A nanobody against an XRE family transcriptional regulator

This site asks a binder to cover exposed nonpolar side chains while accommodating the acidic and basic residues scattered among them. It spans helices and loops of an XRE family transcriptional regulator from Enterobacteriaceae. All structures and outcomes here are computed, and none has been measured.

Target sequence: MTGWELRIWRKSMLWSREKAAREFGVTQRTWHAWENAVQVDVTVWRTTQALSVRDLLPHMQGMRKADIIRRLENELGETAEDV

Starting nanobody: QVQLQESGGGLVQPGSSLRLSCAASGFTFDNYKMHWVRQAPGKGPEWVSIIDGKGNRTNYATSVKGRFSISRDNPSKTLYLQMNSLRPEDSAVYYCARGDFFIIFGFLRSGSDVYRGQGTQVTVSS

Here is the predicted structure of the unmutated complex.
């Protein structure tokens, strides 16, 4: 994951840099450095996946089981590698 | 079935304005964040803008901030992109897309498993 991809992820969450820094437990200065980095650590990447799933939770009640599974596979990406 | 149909593209001169539309069907439109993405020939997809389900909160790519405005009309299930002060570098195929599928790998890399339309061509000729 690049810093540019991390910035797009944050914007798609409709988060400020301040909000994103709080969610990751870092300073805004650290967050700004991550968004401008060539690469971010894999733990940052895994945290974005977890937060994306958390953001999906309120919408799952109205979804069919198959649709929930497909969206989780898209958000996590891990089942495509394991098959 | 989820369906998205973009329209309103065309050939325009630099400094012109265009308004793109996206007609949505097959899902509860108000419950979803919506995005605009564009792809120029020979380049990867570029994220342009997002709007929340109610239409109250928006965000933009730095390259379009202050020139483009995203909006939505939930009763008509329609998403809009107002593009002002168009530049040659804005030339691309523009896609609308449902927000739940924009996270991280699929859309920005390959467009795989993304609910998007066929796109509408915008050409800004200098």
């Amino acid at each position: 994951m690049t810093g540019w991809e991390l910035r797009i992820w944050r914007k798609s969450m409709l988060w400020s840099r301040e909000k994103a820094a709080r969610e990751f437990g870092v300073t805004q200065r650290t967050w700004h450095a991550w968004e401008n980095a060539v690469q971010v650590d894999v733990t940052v990447w895994r945290t974005t996946q977890a937060l994306s799933v958390r953001d999906l939770l309120p919408h799952m009640q109205g979804m069919r089981k198959a649709d929930i599974i497909r969206r989780l596979e898209n958000e996590l990406g891990e089942t495509a590698e394991d098959v | 079935q989820v369906q998205l149909q973009e329209s309103g593209g065309g050939l325009v001169q630099p400094g012109s304005s265009l308004r793109l539309s996206c007609a949505a069907s097959g899902f509860t439109f108000d419950n979803y964040k919506m995005h605009w993405v564009r792809q120029a020939p020979g380049k990867g997809p570029e994220w342009v803008s997002i709007i929340d389900g109610k239409g109250n909160r928006t965000n933009y790519a730095t390259s379009v901030k202050g020139r483009f405005s995203i909006s939505r009309d939930n009763p008509s299930k329609t998403l809009y992109l107002q593009m002002n002060s168009l530049r040659p570098e804005d030339s691309a195929v523009y896609y609308c897309a449902r927000g739940d599928f924009f996270i991280i790998f699929g859309f920005l890399r390959s467009g795989s498993d993304v609910y998007r339309g066929q796109g509408t061509q915008v050409t800004v000729s200098s």

Numbering is sequential along each chain and follows no antibody scheme. In the starting model, binder K33, W47, I50, R57, N59 and Y60 gather around target I8, K11, S12 and L14, while binder I104 rests on target W9. Binder K33, D100 and R109 form salt bridges with target D55, R71 and E5, respectively.

1. I50Y replaces a CDR2 isoleucine that lies against target S12 and L14. The mutant underperforms the starting design in silico and is dropped. It has no reliable pose, though the ring may simply be too bulky for this spot.

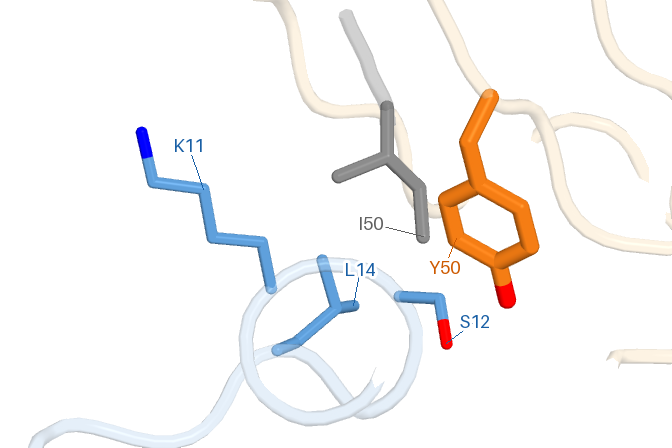
I50Y is shown near target K11, S12 and L14, with the old side chain gray, the new one orange and target residues blue. Dashes in these pictures mark polar contacts in a single prediction; the description keeps to bonds found in a majority of the models.

2. S110H changes a CDR3 serine with no stable target contact. The swap is predicted to be helpful and is kept. The histidine makes no stable contact either, but binder D52 now meets target L14, and binder F101 gains a backbone hydrogen bond to target E75. The effect may be indirect, through loop shape.

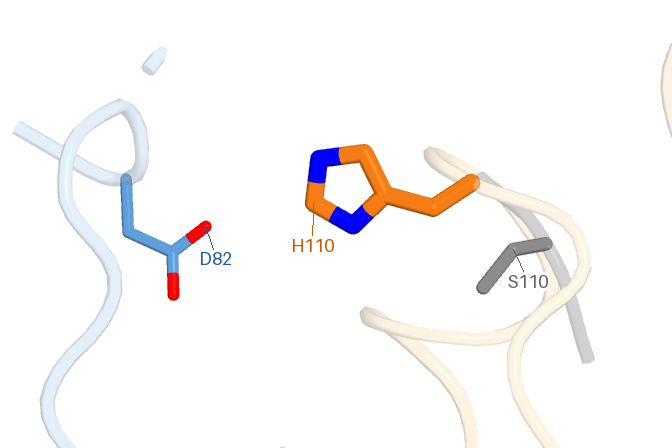
S110H is shown near target D82, with the old binder laid onto the new pose.

3. D100E + R109E alters two CDR3 charges. Binder D100 pairs with target R71, hydrogen-bonds to N74 and sits against the like-charged E75, while binder R109 pairs with target E5 and D82. Predicted binding is far weaker than for the best design so far. The mutant cannot be placed reliably. Repulsion between E109 and the target's acids is plausible, but neither swap is tested alone.

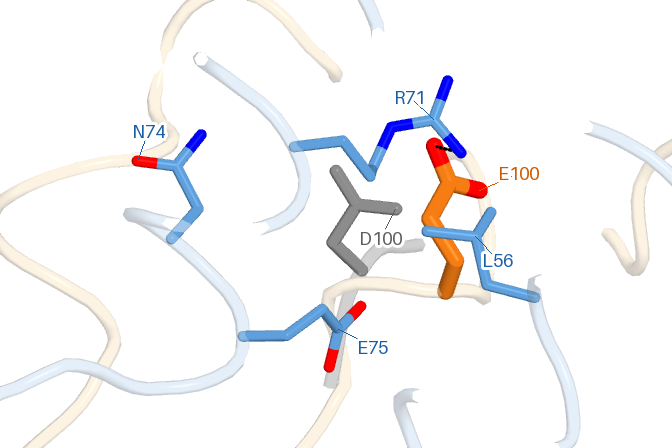
D100E is shown with target L56, R71, N74 and E75.

4. N31L replaces a CDR1 asparagine that only grazes target R71. The calculation disfavors it. The leucine reaches target M63 and binder R109 gains packing against target E5, so the contacts do not explain the loss.

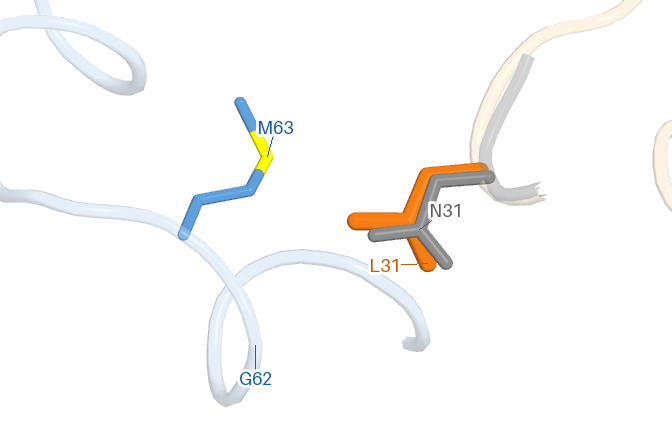
N31L is shown beside target G62 and M63.

5. K33Q + D100N neutralizes two charges. In CDR1, K33 pairs with target D55 and hydrogen-bonds to the backbone of target S12, while binder D100 engages target R71, N74 and E75. The pair is predicted to be very harmful. No dependable pose emerges, probably because amides cannot sustain the salt bridges, although each swap's share is unknown.

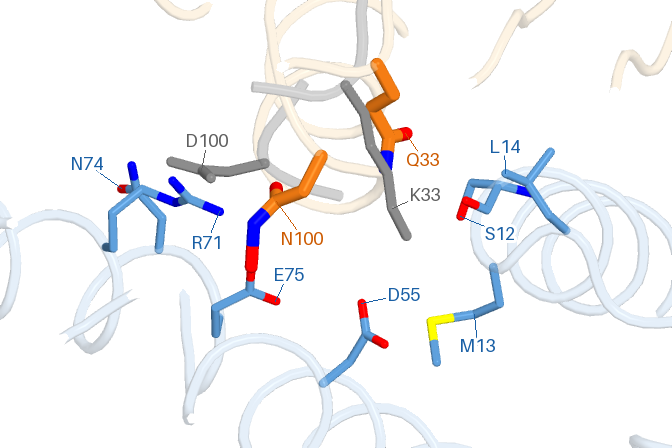
K33Q + D100N is shown with target S12, D55, R71, N74 and E75.

6. Y32I removes a CDR1 ring that rests on target R71. Predicted binding is weaker. The isoleucine finds no lasting partner and binder F101 leaves target I8, although binder H35 picks up target S12. A flat ring probably suits the arginine better than a branched chain does.

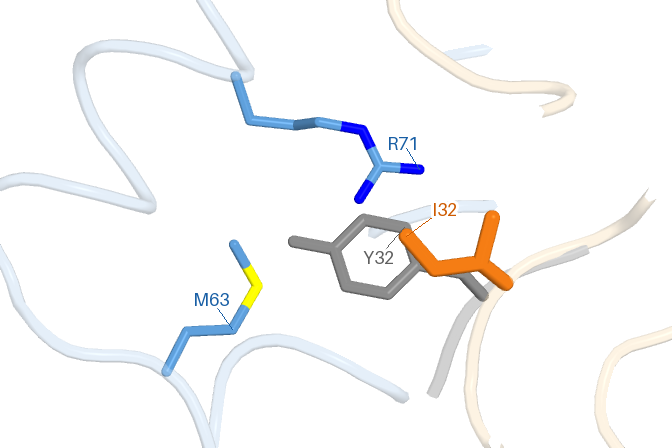
Y32I is shown with target M63 and R71.

7. T58S trims a CDR2 threonine that brushes target L14. The swap is predicted to be harmless but brings no gain and is not kept. Serine makes the same marginal contact, suggesting that the methyl group contributes little.

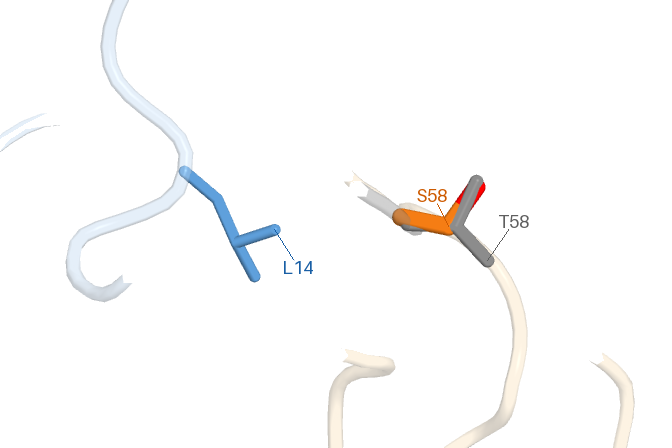
T58S is shown beside target L14.

8. T58G + L108S removes that same side chain near target L14 and replaces a CDR3 leucine that covers target I8. The calculation strongly disfavors the mutant, and its placement is uncertain. Lost nonpolar packing, a looser CDR2 backbone or both could be responsible.

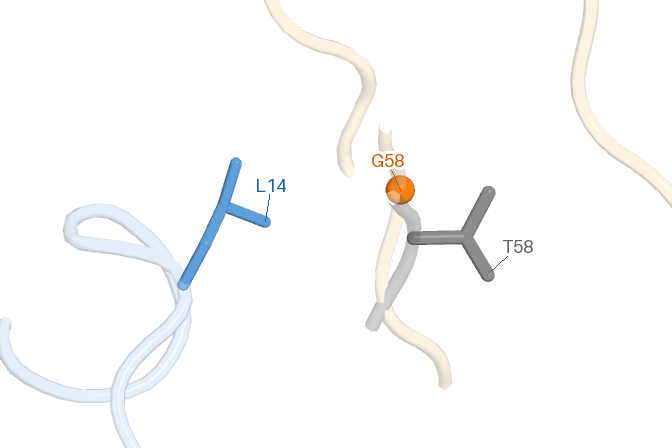
T58G is shown beside target L14.

9. I50L moves the branch point of the binder side chain lying against target S12. The mutant underperforms badly in silico and yields no trustworthy pose. Because size and hydrophobicity hardly change, the position seems to depend on isoleucine's shape.

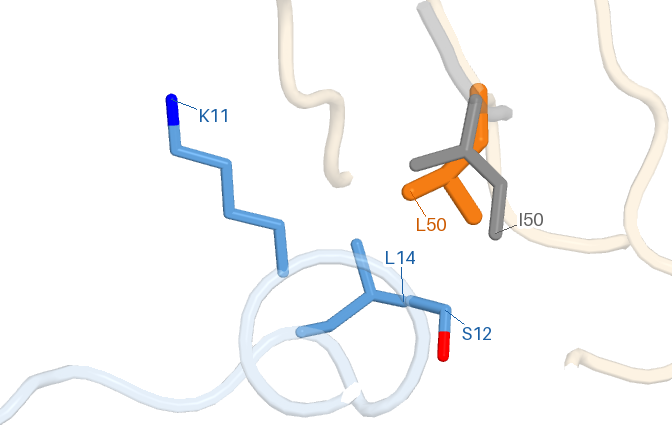
I50L is shown with target K11, S12 and L14.

10. I50E puts an acid at the same contact with target S12. Predicted binding is much weaker, again without a reliable pose. Burying a charge may add a penalty, but the tyrosine, leucine and glutamate results together suggest a close steric fit.

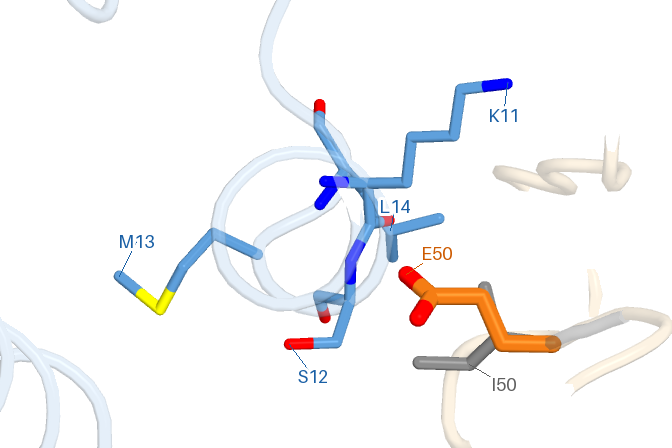
I50E is laid onto the earlier design's pose, near target K11, S12, M13 and L14.

11. D100G + F105L shrinks two CDR3 residues, the aspartate contacting target R71, N74 and E75 and a phenylalanine lying on target E5 and W45. The mutant outperforms the best design so far in silico, and both swaps are kept. L105 retains the ring's partners, while G100 only skims target R71 and E75. Binder Y32 loses target R71, and binder F101 loses its hydrogen bond to target E75. Relief of acid-acid repulsion, backbone freedom or a better leucine fit may outweigh these losses and that of the salt bridge.

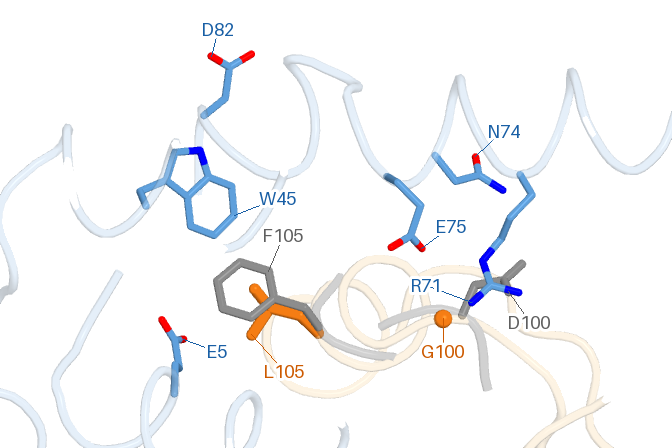
D100G + F105L is shown with target E5, W45, R71, N74, E75 and D82.

12. R57H + T58R changes neighbors in CDR2. R57 lies along target L14 and hydrogen-bonds to its backbone, whereas T58 hardly reaches it. The combination is predicted to be harmful. H57 keeps the packing without the hydrogen bond, and R58 remains peripheral. The missing bond is a plausible cause, though the swaps are not separated.

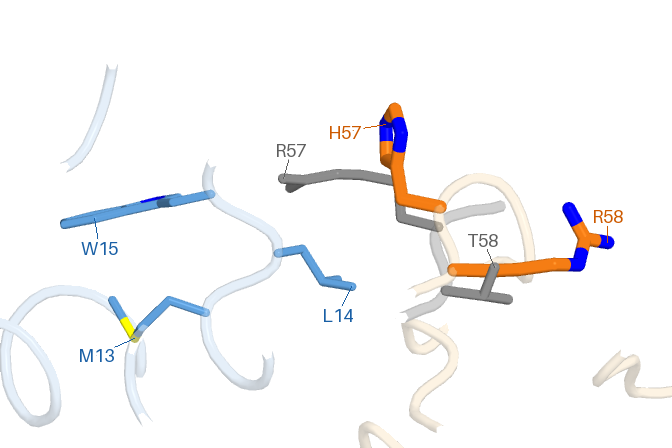
R57H + T58R is shown with target M13, L14 and W15.

13. G106R adds a long basic side chain at a CDR3 position with no persistent target contact. The calculation favors it, and it is carried forward. R106 lies against target A80 and hydrogen-bonds to the backbone of target E81. Binder R98 gains a salt bridge to that glutamate, binder Y32 regains target R71, and binder F102 trades target T48, Q49 and E75 for G77. The arginine probably helps secure the target's acidic C-terminal tail.

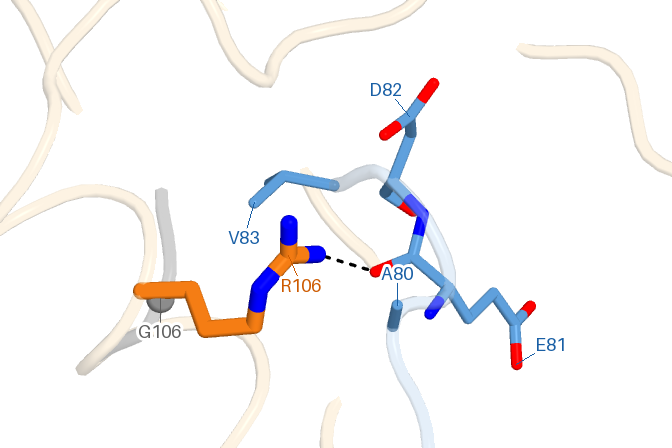
G106R is shown with target A80, E81, D82 and V83.

14. I103G removes a CDR3 side chain that touches target N74 and V83. Predicted binding weakens. The glycine only grazes target E75, and binder Y32, R98 and F101 lose target R71, E81 and M1, respectively. Binder F102 gains target M1, T48 and Q49, apparently without compensating. The isoleucine may brace the loop against the tail.

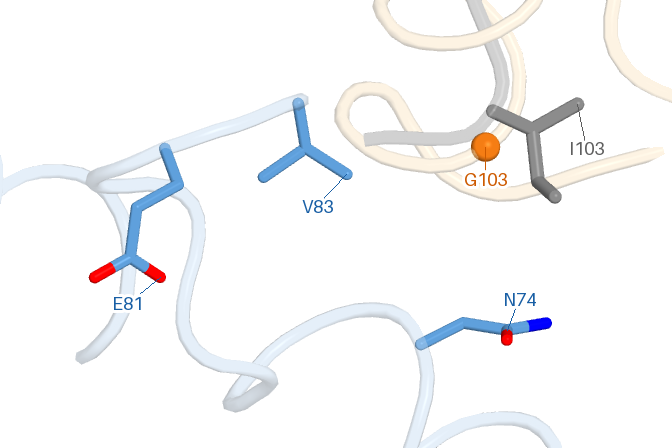
I103G is shown with target N74, E81 and V83.

15. R57V shortens the CDR2 arginine that both packs against and hydrogen-bonds to target L14. The swap is predicted to be very harmful. Valine keeps only the packing, and the backbone hydrogen bond between binder V114 and target V83 also disappears. As with the histidine mutant, the result suggests that arginine's reach to the target backbone matters.

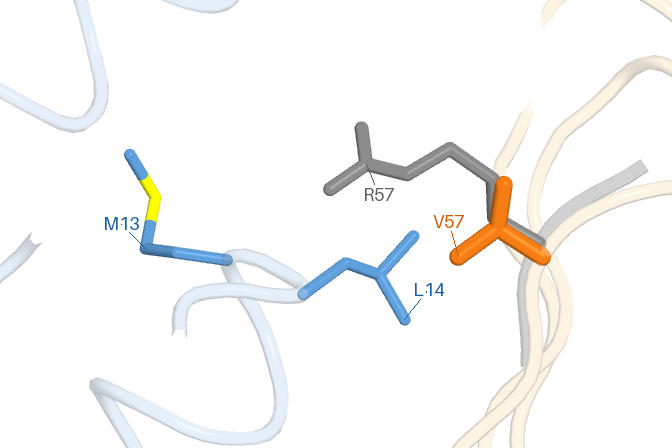
R57V is shown with target M13 and L14.

16. N59D places a charge on a CDR2 residue resting against target K11. Predicted binding is essentially unchanged, and the swap is not kept. The aspartate adds a salt bridge to that lysine, but binder Y32, R98 and F102 lose target R71, E81 and G77, respectively. The gain and the losses may cancel.

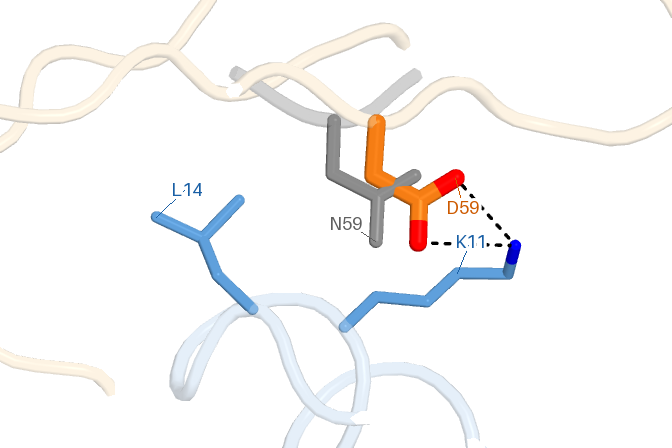
N59D is shown with target K11 and L14.

17. L105F restores the original ring where the CDR3 leucine meets target E5 and W45. The mutant underperforms by a wide margin in silico. Phenylalanine keeps both partners and adds target D82, but binder R98, I103 and R106 lose their respective contacts with target E81, V83 and A80. The larger ring probably disturbs the tail. This supports leucine in the present background without settling the contribution of D100G.

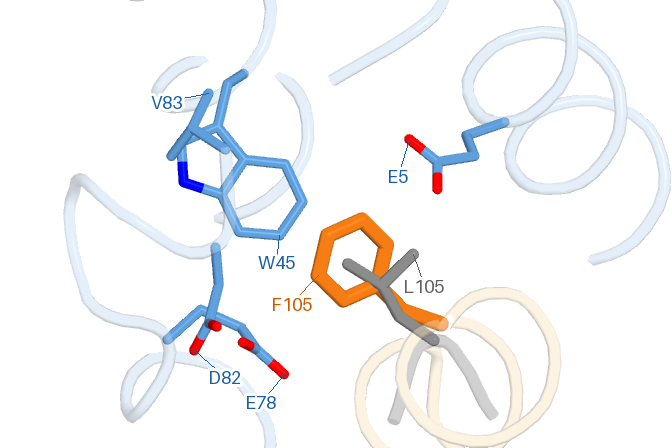
L105F is shown with target E5, W45, E78, D82 and V83.

The best design overall carries D100G + F105L + G106R + S110H, and its predicted binding is far stronger than that of the start, with a confidently modelled interface.

Final nanobody: QVQLQESGGGLVQPGSSLRLSCAASGFTFDNYKMHWVRQAPGKGPEWVSIIDGKGNRTNYATSVKGRFSISRDNPSKTLYLQMNSLRPEDSAVYYCARGGFFIILRFLRHGSDVYRGQGTQVTVSS

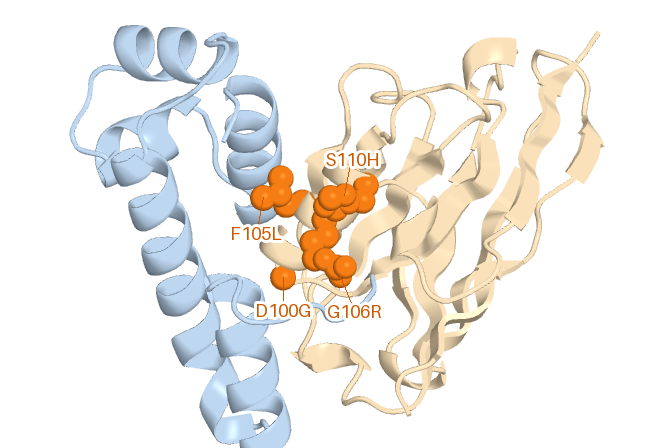
The final complex shows the target in pale blue and the binder in pale orange, with side chains that differ from the start as orange spheres.

The predictions favor a binder that holds both the target's I8 to L14 stretch and its C-terminal tail. For the first, they favor isoleucine's shape at binder position 50 and arginine's reach at 57. Binder K33 supplies a salt bridge and L108 nonpolar cover, although each is changed only in a double mutant. Elsewhere, an aromatic ring at binder position 32 appears to suit target R71.

For the tail, the predictions favor a CDR3 with nonpolar bulk at 103, leucine at 105 and arginine at 106, alongside glycine at 100 and histidine at 110. Binder R98 pairs with target E81, binder V114 and R116 make backbone hydrogen bonds to target V83, and binder F101 and F102 cover target W9 and W45, though none of these positions is varied. The calculations argue against reshaping binder I50, shortening R57, stripping I103 or returning a ring to 105, and, less directly, against an acid at 109 facing target E5. An extra nonpolar contact or salt bridge, as at binder positions 31 and 59, does not by itself ensure stronger predicted binding.